# A helical minibinder against a cytochrome c domain-containing protein

The starting design was a 71-residue minibinder whose three helices lay against a loop-rich surface of a cytochrome c domain-containing protein from Hyphomicrobiales.

Target: MRSTNAEGRRRLGSTLAVVLTLSAGSVPATAALAADGPFTKEQAENGHLQFNNHCAECHRPDLTGALGPSLINPAFKQKWAGKPIADLLDWIQANMPASAPGTLKEDQLDPIVAWILMKNGVQPGSTALSKTTASAVFPKS

Starting design: ETEAERRERIMEMFKKRQKNPENFRRYYEINKEWFDMKDDPDVSEEEKERVKEEFERVRDEFWDEMFGGRR

Modelled complex:
Amino acid sequence: MRSTNAEGRRRLGSTLAVVLTLSAGSVPATAALAADGPFTKEQAENGHLQFNNHCAECHRPDLTGALGPSLINPAFKQKWAGKPIADLLDWIQANMPASAPGTLKEDQLDPIVAWILMKNGVQPGSTALSKTTASAVFPKS
Amino acid sequence: ETEAERRERIMEMFKKRQKNPENFRRYYEINKEWFDMKDDPDVSEEEKERVKEEFERVRDEFWDEMFGGRR
């Protein structure tokens, strides 16, 4: 049995290496620069779970509202439009959930707000939402 | 706990916290009307939309009364 596999493979190194590197550099960097929102996608996905456990009872899992208001309708958007996301964080911290106001911890509240923002059309980015990073504003549109 | 039992528990909490019994009663009634009909296949989509709009308006007015002030 020969274990000389290494010699036969050196001739292949000149075939495709140059061509593959050309396609990798053309588009991805531009897309990455366009998607830097105020929370991470992973944070918002955790917020989906936290929302279902603490908020959906009144607001429904799809944010359309039930016993509590919609969190995605025009009235909600207008109430918060142009205000710092920190204002929304503070309001929810003080007043929600309605059954037990003020009981959400930071690791529940921040993900929940990230989820609400994402459902309202805010794109995720590379930095997790927190009180210290919540200077971005709620969309006016 | 069933969805109906949960809804009644939450409405009882609102009843205890509300400041205007007539506004609570109006909200409670329209809430029940909407949730009884929203999944009923015998109710037209047009009627569902009409009731949904009234439900949302009354709900939001009640919530603004209950949580509207900022302190």

The binder's R7, I10, M11, Y27, R59 and W63 gathered around target L67. To one side, binder R9 formed a salt bridge with target E57, while binder M13, R17 and F67 met the target loop around A98.

All structures and effects described here are unverified computational predictions. Each mutant was built on and compared with the template, the best design up to that point. Mutated positions always belong to the binder.

## Y27→W, K38→D and D60→F

Y27, on helix 2, lay against target L67 and hydrogen-bonded to its backbone. K38 had no steady contact, and D60 grazed target P69. With these mutations, the binder was predicted to bind more loosely. No reliable pose emerged to show which was responsible.

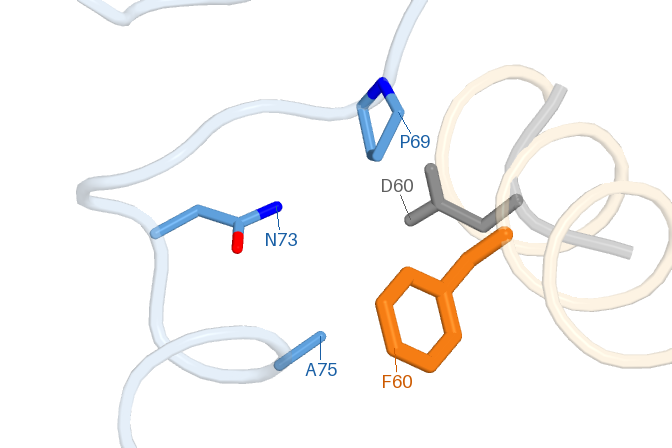
D60→F near target P69, N73 and A75, with the old side chain gray, the new one orange and target residues blue. These views use one predicted model apiece and draw its polar contacts as dashes; the text goes by what most predictions agree on, which may be fewer bonds.

## F14→I

F14, on helix 1, brushed target L67 and A98. With isoleucine there, predicted binding got worse. The mutant could not be placed reliably, although the ring may have supported packing in this template.

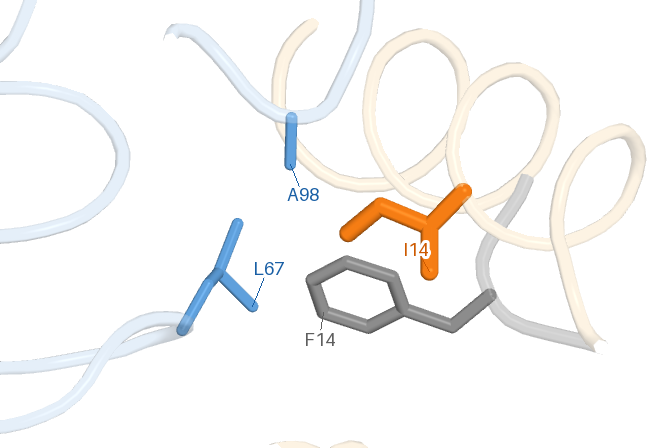
F14→I beside target L67 and A98.

## R17→L, R59→F and W63→L

R17, R59 and W63 hydrogen-bonded to the target backbone at A98, G68 and L67, respectively. Taken together, their replacements were expected to make binding less tight. The pose was uncertain, but removing three hydrogen-bond donors plausibly contributed.

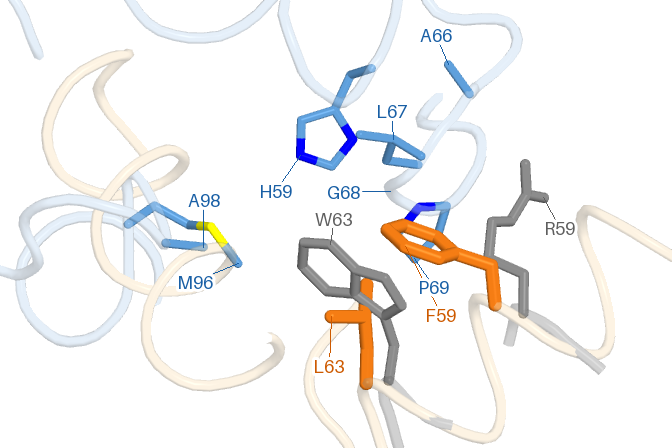
W63→L and R59→F, laid onto the template's pose, near target L67, G68 and P69.

## R7→L, R59→M and W63→Y

R7 touched target L67, while R59 and W63, on helix 3, gripped the target loop from L67 to P69. When modelled, the combination hurt binding and gave no dependable pose. Methionine cannot supply arginine's hydrogen bond, which may have been part of the cost.

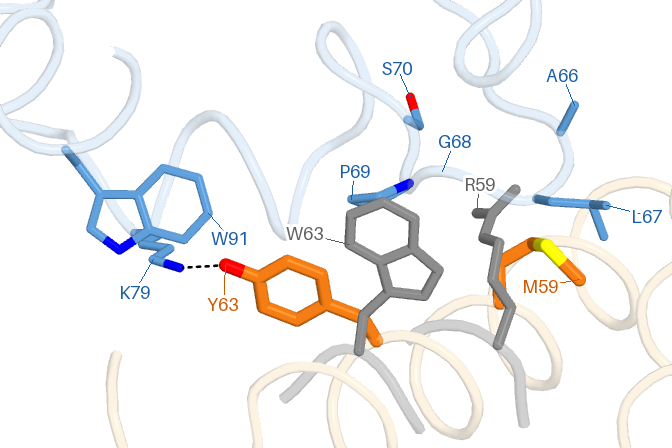
W63→Y and R59→M near target A66, L67, G68 and P69.

## I10→L

I10, on helix 1, rested against target E57, C58 and L67. The I10→L mutant brought neither gain nor loss in predicted binding, and the template stood. L10 kept only target L67, and binder Y27 lost its packing there. New contacts may have compensated: binder R6 formed a salt bridge with target E57, and binder F67 reached target W91.

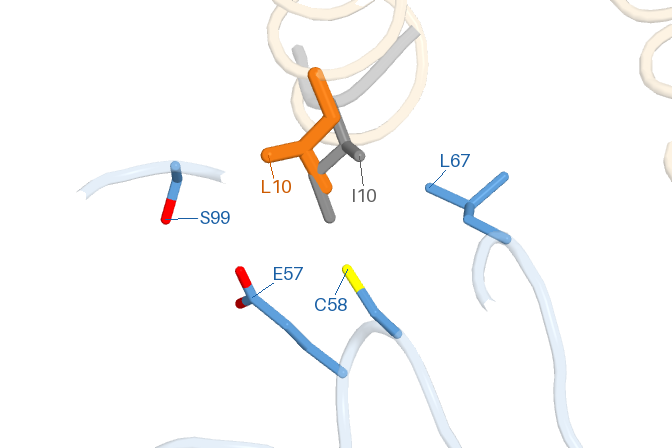
I10→L among target E57, C58, L67 and S99.

## Y27→F

Y27 offered target L67 both a ring to lean on and a hydrogen bond. With phenylalanine, the binder ended up binding far better in the prediction, and this mutant became the template. F27 kept the packing without the bond, and binder F67 gained contact with target W91. Burying the hydroxyl may have cost more than its bond repaid.

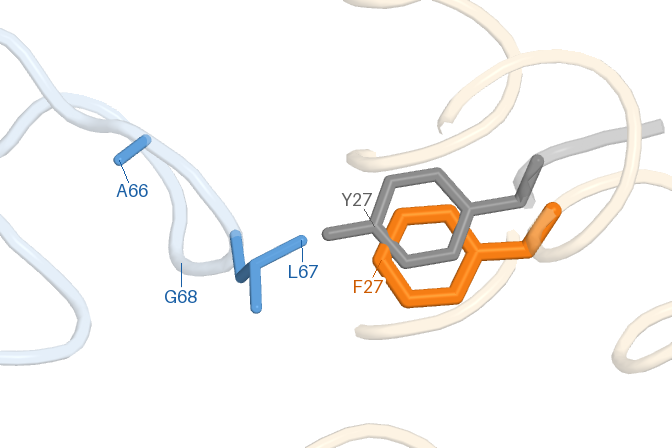
Y27→F beside target A66, L67 and G68.

## F14→I with F27 in place

In this template, F14 only skimmed target A98. On this binder, F14→I was predicted to loosen binding greatly. I14 made no steady contact, binder I10 lost target C58, and binder W63 lost target H59. The ring probably mattered indirectly here, by positioning other side chains.

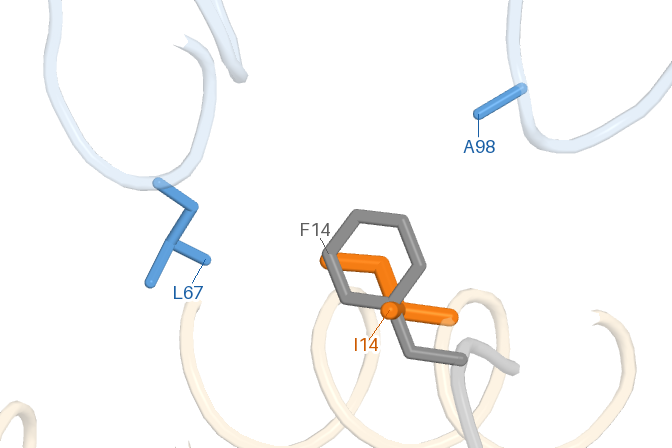
F14→I near target L67 and A98.

## R6→S, W34→M and F67→L

R6 touched target E57, W34 had no steady partner, and binder F67, on helix 3, spanned target W91, N95, M96 and A98. When it came to this trio, computed binding got better, and all three mutations entered the template.

S6 and M34 made no steady contact, and the binder's new L67 kept only target W91. Binder F14 and F55 settled against target L67, while binder R7 drew away from it and contacts with target C58 and H59 lapsed. Repacking around the target's leucine may explain the gain, though no single mutation could be credited.

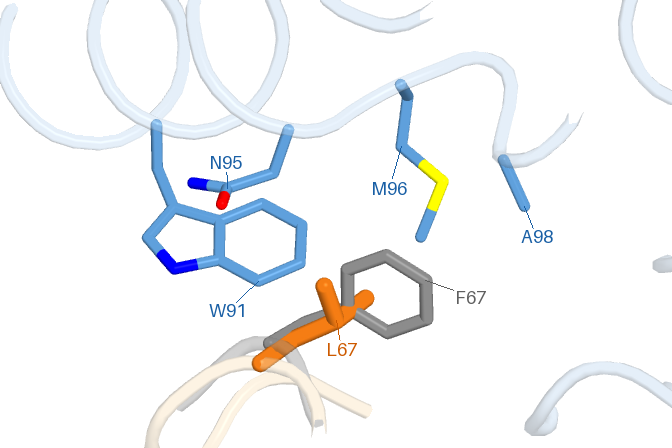
Binder F67→L near target W91, N95, M96 and A98.

## F14→I with S6, M34 and binder L67 in place

F14 now leaned on target L67. Taken alone, F14→I was predicted to tighten binding, and it was carried forward. I14 had no steady contact, and binder R70 lost its packing with target K79, so the contacts did not explain the gain. The same mutation had twice done harm, suggesting that the three preceding changes altered what fitted here.

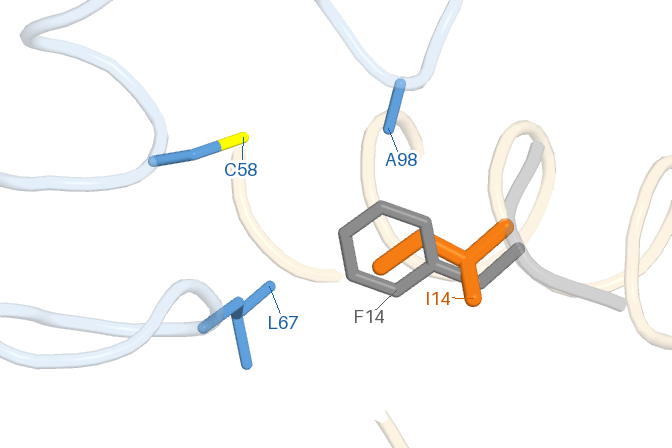
F14→I near target C58, L67 and A98.

## I10→F, M13→N and R71→Q

I10 met target E57 and L67, M13 met target S99, and the terminal R71 grazed target K79 and W80. Evaluated together, the mutations badly hurt predicted binding. F10 touched target C58 and L67, N13 kept target S99, and Q71 had no steady partner. Binder R9 lost its salt bridge to target E57, perhaps displaced by the bulkier ring.

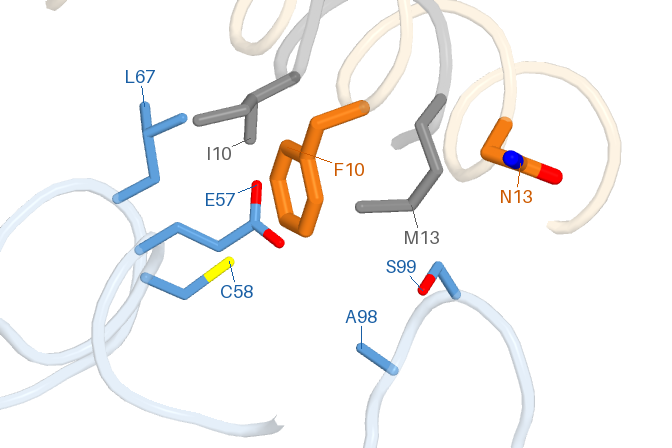
I10→F and M13→N near target E57, C58, L67 and S99.

## E12→W

E12, on helix 1, made no lasting contact with the target. The E12→W mutant was dropped, with far worse predicted binding and no reliable pose. Contacts offered no explanation, though trading a charge for a large aromatic group may have disturbed the helix or its docking.

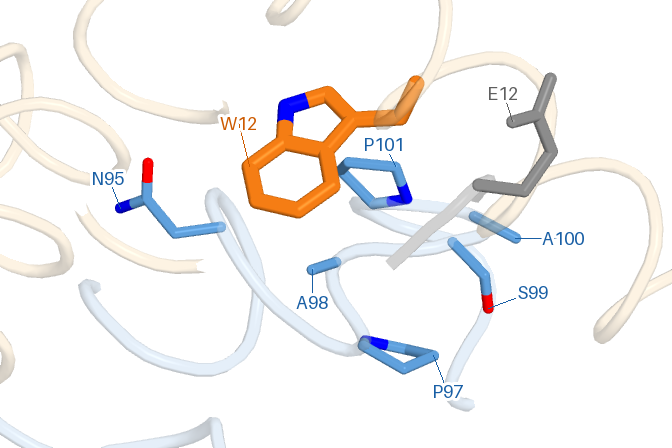
E12→W, laid onto the template's pose, with target A98, S99 and P101.

## R7→I, M13→S and binder L67→I

R7 brushed target L67, M13 lay against target S99, and binder L67 touched target W91. As for this mutant, it ended up binding far worse in the model. I7 and I67 kept the same partners, but S13 scarcely reached target S99. Lost reach at position 13 was one possible cause, and isoleucine's poorer fit to helices another.

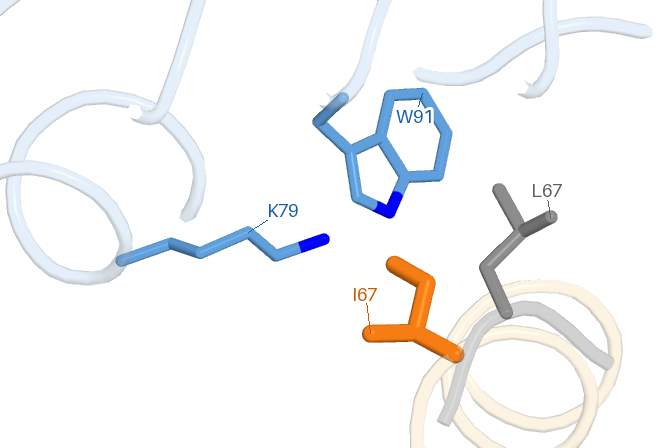
Binder L67→I near target K79 and W91, with the template laid onto the mutant's pose.

## M11→N, F27→I and R71→E

M11 and F27 both pressed against target L67, while R71 lightly touched target K79 and W80. With these replacements, the binder was expected to bind far more loosely. No trustworthy pose remained, possibly because the nonpolar enclosure around the target's leucine had been eroded.

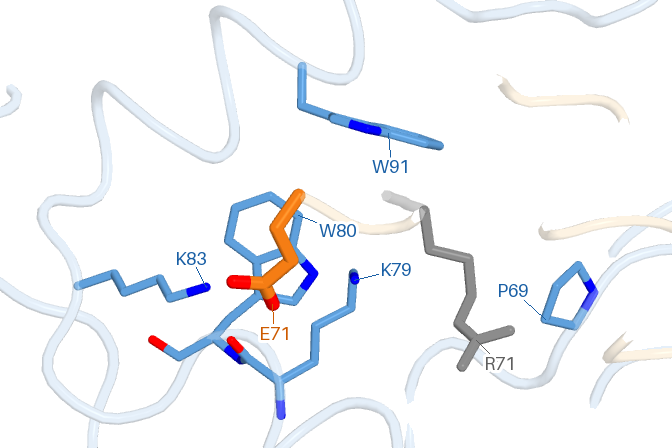
R71→E, laid onto the template's pose, near target K79, W80 and K83.

## N31→A, F55→M and R59→M

N31 and F55 lightly flanked target L67. R59 lay along the same loop and hydrogen-bonded to the backbone of target A66 and G68. For this combination, modelled binding got much worse. The pose was unresolved, as in both earlier mutants lacking R59, which hinted that its bonds mattered.

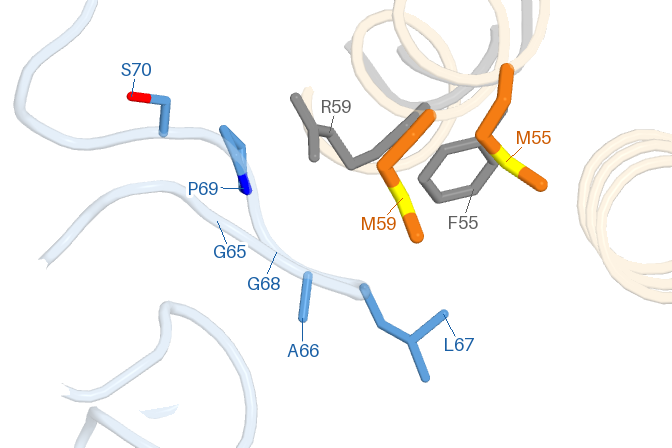
R59→M and F55→M, laid onto the template's pose, along target G65 to S70.

## I10→Y

I10 sat against target E57 and L67. On its own, I10→Y was predicted to bind far less tightly than the template. Y10 kept both partners, so the contacts left the loss unexplained. With leucine tolerated earlier and phenylalanine present in another poor mutant, the site probably suited aliphatic side chains better than rings.

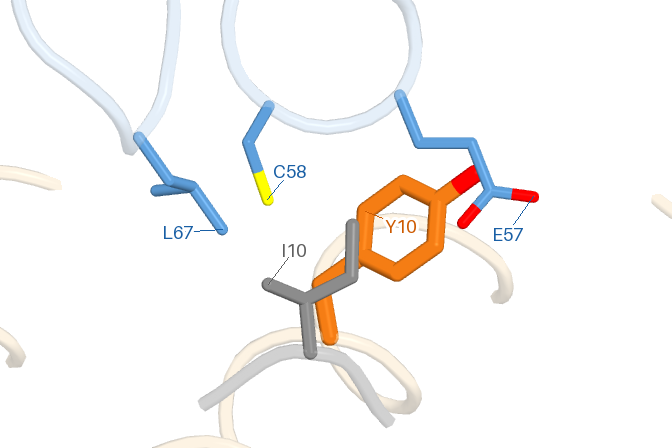
I10→Y beside target E57, C58 and L67.

## R7→V, F27→M and R70→K

R7 skimmed target L67, F27 rested on it, and R70, in the tail, had no steady partner. In the computed evaluation, these mutations greatly hurt binding. V7 and K70 changed little and binder R17 gained contact with target S99, but M27 lost hold of target L67, the likeliest source of the loss.

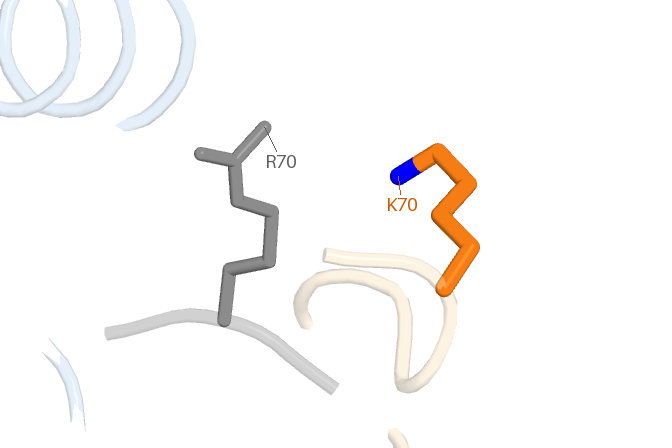
R70→K, with the template laid onto the mutant's pose and no target residue close enough to draw.

## What the target wants from a binder

The best design carried R6→S, F14→I, Y27→F, W34→M and F67→L. It was predicted to bind far better than the start, with a confidently modelled interface.

Final design: ETEAESRERIMEMIKKRQKNPENFRRFYEINKEMFDMKDDPDVSEEEKERVKEEFERVRDEFWDEMLGGRR

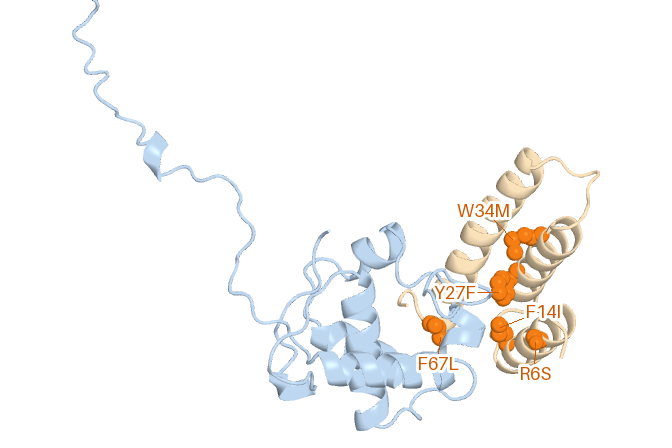
The final complex, with the target pale blue, the binder pale orange and side chains that differ from the start as orange spheres.

The predictions favored enclosing target L67 with nonpolar binder residues: an aliphatic side chain at position 10, methionine at 11 and, most clearly, phenylalanine at 27. They also favored hydrogen-bond donors facing the target's loop backbone, supplied by binder R17, R59 and W63, although these were only ever mutated in groups. At the edges, binder R9 paired with target E57, binder M13 reached target S99, and binder L67 met target W91.

The predictions disfavored aromatic rings at binder position 10, tryptophan at 12, and combinations that removed the ring at 27 or the donors to the backbone. Position 14 depended on its surroundings, with isoleucine favored only once the binder carried S6, M34 and L67.